The target is carbon monoxide dehydrogenase subunit G from Gemmobacter.

Target sequence: MNEQTVFIAAAPDAVWSALHDPQVLKKAIPGCEEVSRKGPTLFQVKAAVEIAFFRRVVNGTLRLDDEVPGQKMRMEANLRERAKGLVNVTLLPENGGTRVRYTITADVRINIAGLGDFVINRAAQKLGGQFFETIGSEVTKVA

Starting minibinder: SLVEILDKYLDDLAVKLFPLSILLIIVRDGGDDEDFEDEGDGDLDEEEIQRTMSYYVDEFKAALAKKEAQ

Predicted structure:
Amino acid sequence: MNEQTVFIAAAPDAVWSALHDPQVLKKAIPGCEEVSRKGPTLFQVKAAVEIAFFRRVVNGTLRLDDEVPGQKMRMEANLRERAKGLVNVTLLPENGGTRVRYTITADVRINIAGLGDFVINRAAQKLGGQFFETIGSEVTKVA
Amino acid sequence: SLVEILDKYLDDLAVKLFPLSILLIIVRDGGDDEDFEDEGDGDLDEEEIQRTMSYYVDEFKAALAKKEAQ
């Protein structure tokens, strides 16, 4: 069971709008240098991958699927058919703000001595938490 | 507790190995994907990426072994 929750002191419509705002997404996606809207729910994302002596800007896509406006969606991040992230998001009104419930899974098709799924899943959960923390900061900063 | 210590070390390893796994994908797919931009200090080398991964895994094992000896 890897469902996580976070409370954001903003109405569900505000959180929903932030999840579709390229400028907010740019701040919330770790390492992100650019988010370009390619459709109503489709974005191209450029992010810097920096580790040790390596640095490379990577282009991927973010698609927001299965939308019930203001209530739920599925976010799909994709880097060449080899690395995918899936986030199921539910927005629940709570005490004048929003309870965000989400699950996150990542599939990176690289076998690292049998550690790949475990390590990748831990990283994905940490990135997911940072993402929604930043969404919350951006939305409440505007208020 | 040992669970909390292990969690910390695993989190540290995960944040290092995840970006290396992305770079490994890029190198193994070659240069035939136009969606990638190279802004690094040099060419990506699969063997160098793998050695760096091994270094971080070994660092993790050494840290855990040192903690157990204390």
């Amino acid at each position: 069971m890897n469902e996580q929750t976070v409370f954001i002191a903003a109405a569900p419509d505000a959180v929903w709008s932030a999840l579709h705002d390229p400028q907010v997404l740019k701040k919330a996606i770790p390492g992100c240098e650019e988010v370009s809207r390619k459709g109503p729910t489709l974005f191209q994302v450029k992010a810097a991958v920096e580790i040790a002596f390596f640095r490379r800007v990577v282009n991927g896509t973010l698609r927001l699927d299965d939308e019930v406006p203001g209530q739920k969606m599925r976010m799909e991040a994709n880097l060449r058919e080899r690395a995918k992230g899936l986030v199921n998001v539910t927005l629940l009104p709570e005490n004048g703000g929003t309870r965000v419930r989400y699950t996150i899974t990542a599939d990176v098709r690289i076998n690292i001595a049998g550690l790949g799924d475990f390590v990748i899943n831990r990283a994905a959960q940490k990135l997911g938490g940072q993402f929604f923390e930043t969404i919350g900061s951006e939305v409440t900063k505007v208020a | 507790s040992l669970v909390e210590i292990l969690d910390k070390y695993l989190d540290d390893l995960a944040v290092k190995l995840f970006p290396l796994s992305i770079l490994l994908i890029i190198v193994r797919d070659g240069g035939d994907d136009e969606d990638f931009e190279d802004e690094g200090d040099g060419d990506l080398d699969e063997e160098e990426i793998q050695r760096t991964m091994s270094y971080y895994v070994d660092e993790f094992k050494a840290a855990l072994a040192k903690k157990e000896a204390q």

All structures and effects on binding described here are computed, not measured.

The first design mutates the binder's strand with Asp38Val, and predicted affinity is higher. The aspartate only grazes target Arg55 and Arg56, whereas valine rests against Arg56. A branched side chain that favors extended backbone probably suits this stretch. The design becomes the current lead.

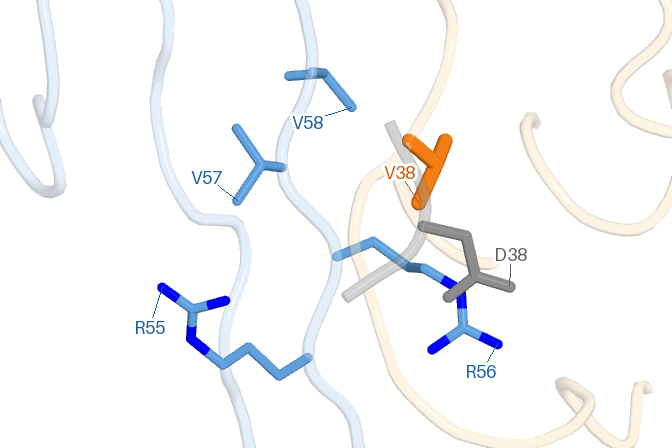
Asp38Val beside target Arg55, Arg56, Val57 and Val58, with the old side chain gray, the new one orange and target residues blue. Only one of the repeated predictions is pictured each time, with dashes for its possible hydrogen bonds; a bond that most other predictions lack is treated as absent in the text.

Ala14Gly/Glu37Ala/Asp43Pro is expected to hurt and is dropped. Ala14, in the binder's first helix, sits against target Arg122 and Ala123, while glycine hardly reaches the surface. Both loop positions are marginal contacts before and after. Lost packing and a more flexible helix are plausible causes, though the mutations are not separated.

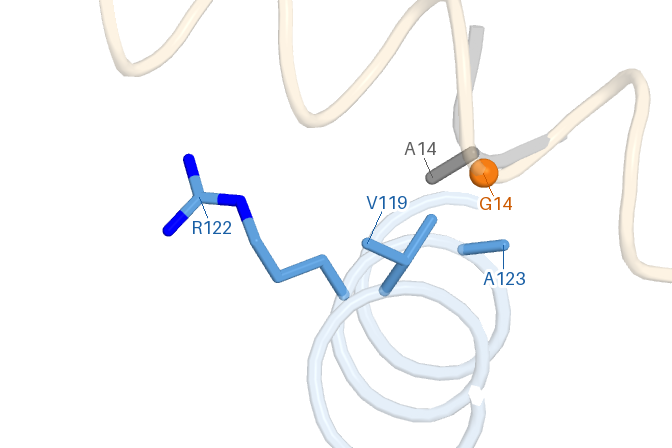
Ala14Gly with target Val119, Arg122 and Ala123.

With Ser21Met/Glu37Val/Phe60Tyr, the modelled interface improves, and all three mutations join the current lead. Serine touches only target Ile112, but methionine also reaches Val108 and Ile120, apparently filling out a hydrophobic patch. Binder Val37 picks up target Arg56, and Tyr60 keeps the phenylalanine's contacts except target Phe118. Any of the three could contribute.

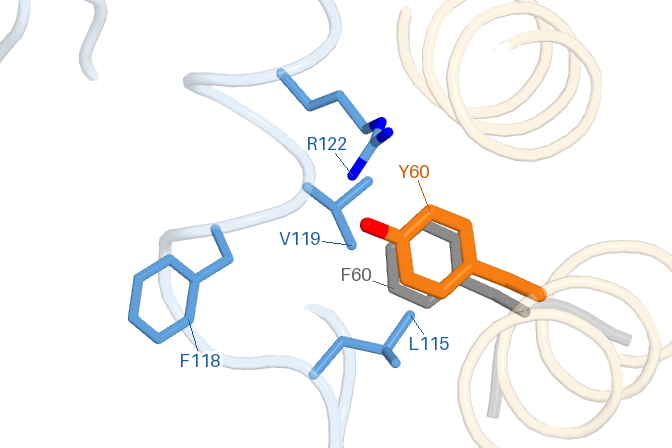
Phe60Tyr with target Leu115, Phe118, Val119 and Arg122.

Phe36Gly/Glu39Arg/Tyr60Phe gives far lower predicted affinity. Glycine loses the ring's packing against target Val58, Leu79, Arg80 and Arg82, along with a backbone hydrogen bond to Asn59. Arginine gives up the glutamate's salt bridge to target Arg55 and its backbone pairing with Val57. Binder residue 60 also disengages, although phenylalanine packed there earlier, which suggests a wider shift in pose.

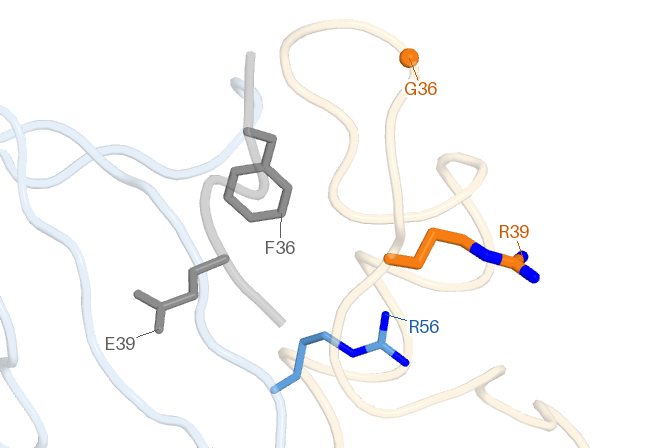
Phe36Gly and Glu39Arg near target Arg56, with the old binder laid onto the new pose.

Asp32Asn leaves predicted affinity about the same and is not kept. The neutral amide loses this loop residue's packing and salt bridge with target Arg56, so that pairing seems to be worth little, as is common for charge pairs exposed to water.

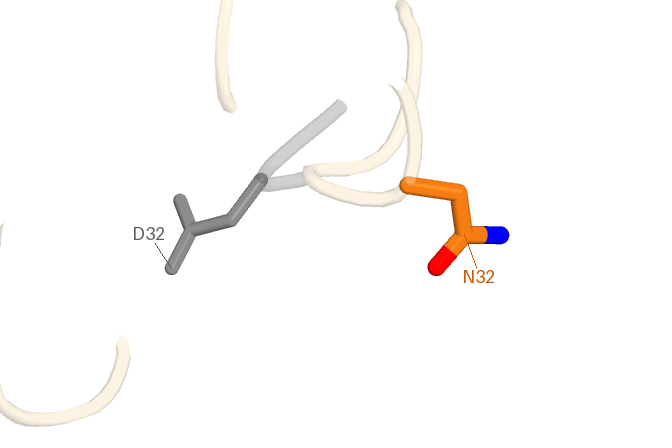
Asp32Asn, with the old binder laid onto the new pose and no target residue close enough to draw.

The reversion Val38Asp is expected to hurt. In the current lead, the valine lies against target Lys46, Val57 and Asn59 and pairs its backbone with Val57. Aspartate holds none of these contacts. This agrees with the first design, and valine stays.

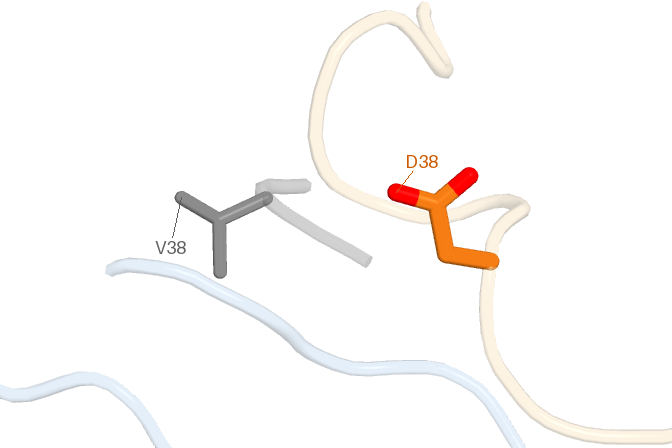
Val38Asp, with the old binder superposed on the new pose and no target residue near enough to show.

The modelled interface deteriorates with Met21Phe/Ile25Val/Glu39Leu. Phenylalanine finds new neighbors but loses target Val108, and the shorter valine no longer reaches target Arg109. Leucine preserves the backbone pairing with target Val57 and removes a like charge near Glu33, but sacrifices the salt bridge to Arg55. Which loss matters most is unresolved.

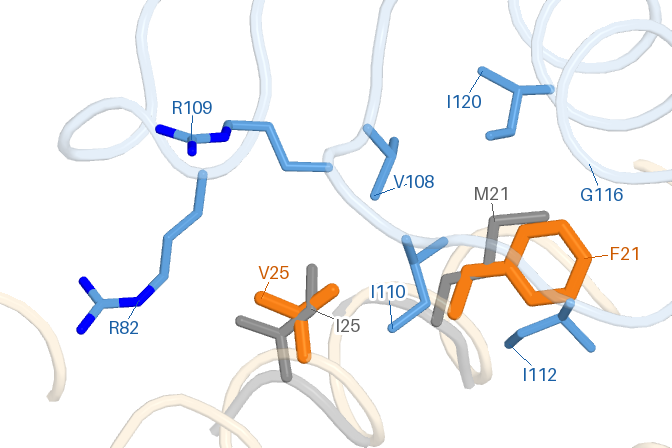
Met21Phe and Ile25Val among target residues including Arg82, Val108, Arg109, Ile110 and Ile112.

Predicted affinity is lower for Leu44Gln. From a binder loop, the leucine leans on target Phe54 and Arg56, while glutamine makes no lasting contact. The aromatic ring and the arginine's aliphatic stem probably offer a polar amide little in return for shedding water.

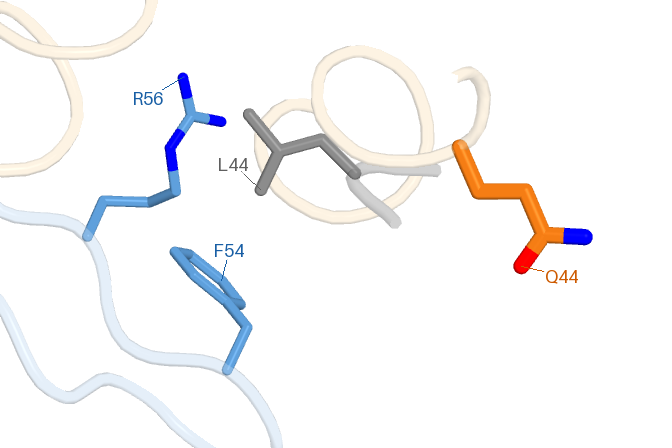
Leu44Gln with target Phe54 and Arg56.

Glu48Tyr, in the binder's second helix, is expected to hurt badly. Both side chains touch target Phe54, so the local contacts do not explain the drop. Elsewhere, binder Phe18 and Met21 both lose target Val108, which may mean the bulky ring disturbs how the binder sits.

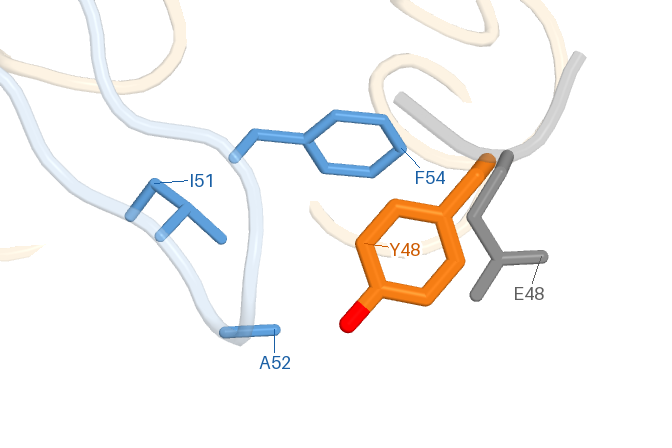
Glu48Tyr with target Ile51, Ala52 and Phe54.

With Leu23Ser, the modelled interface deteriorates sharply. Leucine nestles among target Val49, Phe54 and Arg56, whereas serine only brushes Val49 and Ile51. A small polar residue presumably leaves this largely nonpolar site underfilled, and new backbone hydrogen bonds from the binder's loop do not compensate.

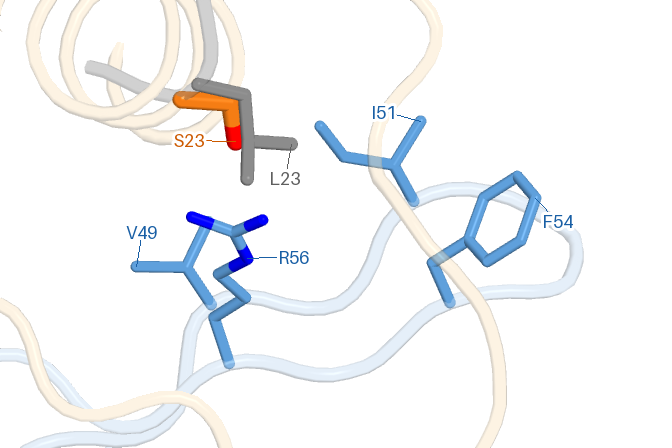
Leu23Ser with target Val49, Ile51, Phe54 and Arg56.

Leu23Ile/Asp29Glu/Asp35Leu has lower predicted affinity. Isoleucine keeps target Val49 and Phe54 but trades Arg56 for Glu50 and Ile51. Glutamate retains the salt bridge to target Arg82 and loses the one to Arg109, while binder Leu35 replaces a hydrogen bond to target Arg80 with packing. Shape may matter at binder position 23, but this design cannot isolate it.

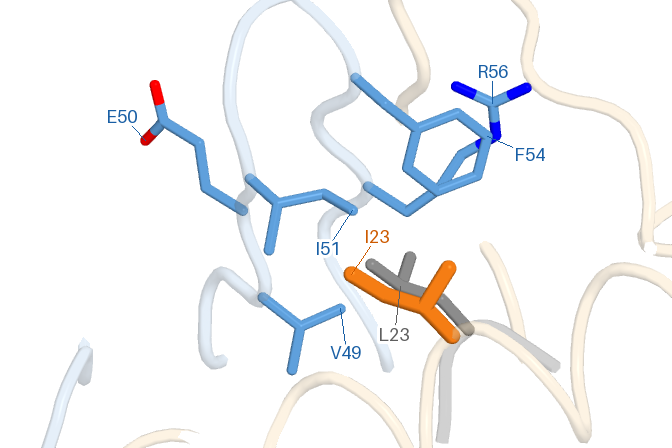
Leu23Ile with target Val49, Glu50, Ile51, Phe54 and Arg56.

For Tyr56Ile, predicted affinity is much lower. The tyrosine extends from the binder's second helix to target Ile51, and isoleucine loses touch with the target altogether. Hydrophobicity alone seems insufficient here, with the ring's reach and broad face the likely advantage.

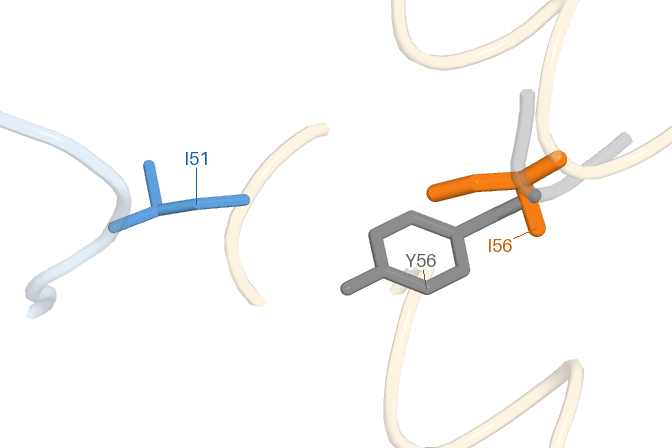
Tyr56Ile with target Ile51.

Leu20Phe makes essentially no difference to predicted affinity, so the current lead stands. Either side chain rests on target Ile51. The position appears to accept a larger hydrophobic group without profiting from it.

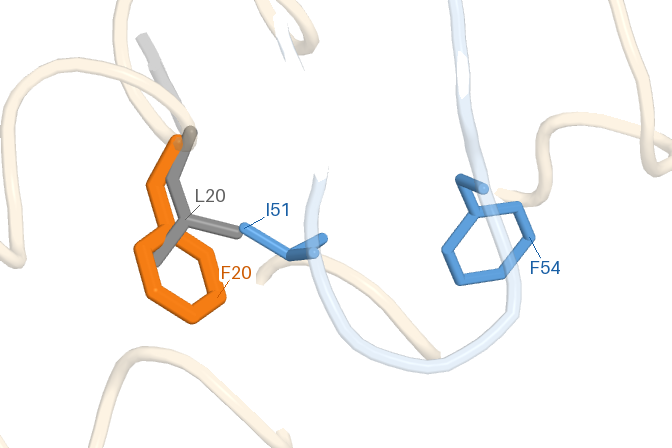
Leu20Phe with target Ile51 and Phe54.

Leu23Gln/Ile25Glu/Val37Tyr is expected to hurt severely. The binder can no longer be placed reliably, so its new contacts cannot be read. In the current lead, Leu23 covers target Val49, Phe54 and Arg56, Ile25 meets target Arg82, Arg109 and Ile110, and Val37 touches target Arg56. Making the two helix positions polar is a plausible cause, in line with Leu23Ser.

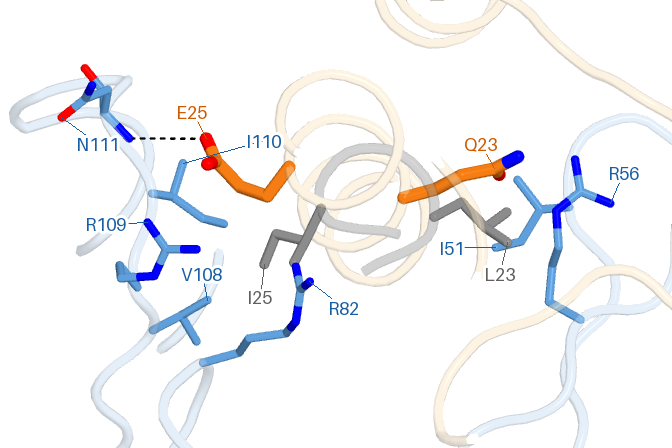
Ile25Glu and Leu23Gln with target residues including Ile51, Arg56, Arg82, Arg109 and Ile110.

Pro19Lys improves the modelled interface and is carried forward. Proline contacts only target Ile51. Lysine keeps that contact, adds target Val49 and donates a hydrogen bond to the backbone of Glu50. Its long stem and polar tip seem well matched to a nonpolar surface beside an available carbonyl, and removing a proline may also relax the helix.

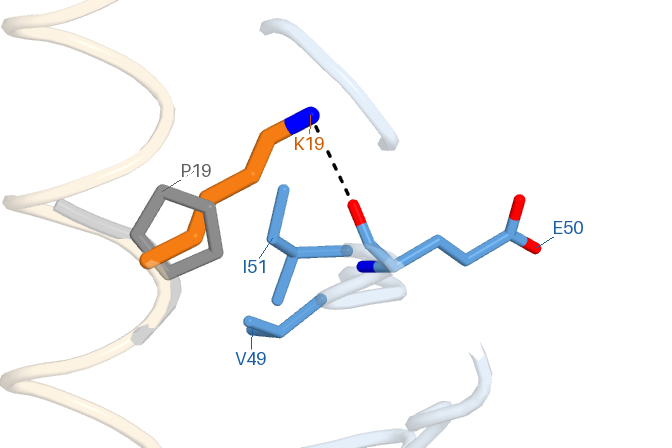
Pro19Lys with target Val49, Glu50 and Ile51.

With Glu4Ala/Asp29Glu/Asp43Glu, predicted affinity is about unchanged, and the mutations are not adopted. Binder position 4 stays off the interface, and position 43 still only skims target Arg56. Glutamate at binder position 29 preserves the salt bridge to target Arg82 and adds some packing, suggesting that either acid serves.

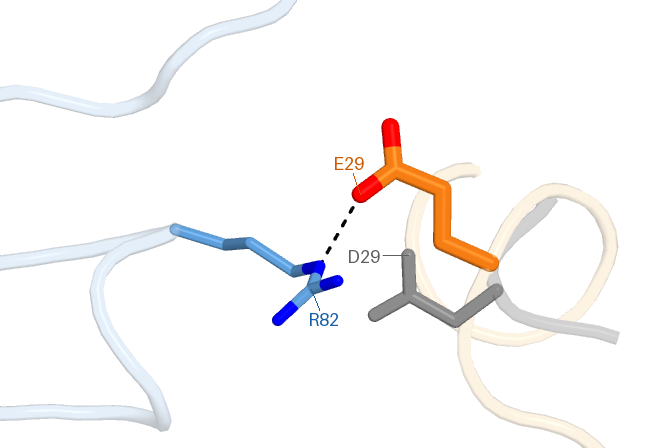
Asp29Glu with target Arg82.

The best design overall carries Pro19Lys/Ser21Met/Glu37Val/Asp38Val/Phe60Tyr. Its predicted affinity is far higher than that of the starting binder, and its interface is modelled with confidence.

Final sequence: SLVEILDKYLDDLAVKLFKLMILLIIVRDGGDDEDFVVEGDGDLDEEEIQRTMSYYVDEYKAALAKKEAQ

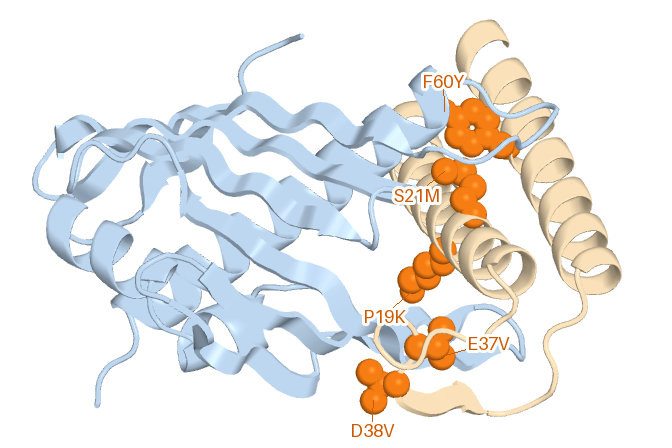
The whole final complex, with the target pale blue, the binder pale orange and the side chains that differ from the start as orange spheres.

The predictions favor a binder whose first helix lays well-fitted nonpolar side chains across the target. Around target Val49, Ile51 and Phe54, they favor Leu23, supported by Leu44 from the loop and Tyr56 from the second helix, with Lys19 adding a hydrogen bond to the target backbone. Binder position 20 takes leucine or phenylalanine. Met21 suits target Val108, Ile112 and Ile120, although its benefit is seen only together with Val37 and Tyr60.

Along target Arg55 to Asn59, the models favor backbone pairing, with valine rather than aspartate at binder position 38. The binder's aromatic Phe36 and acidic Glu39 look worth keeping, as do Ala14 and Ile25, though that evidence comes from combined mutations. Binder acids at positions 7, 11, 29 and 33 pair with target arginines, while the salt bridge from position 32 appears dispensable. The predictions argue against polar replacements at binder positions 23 and 44, a shorter aliphatic residue at 56, and tyrosine in place of Glu48.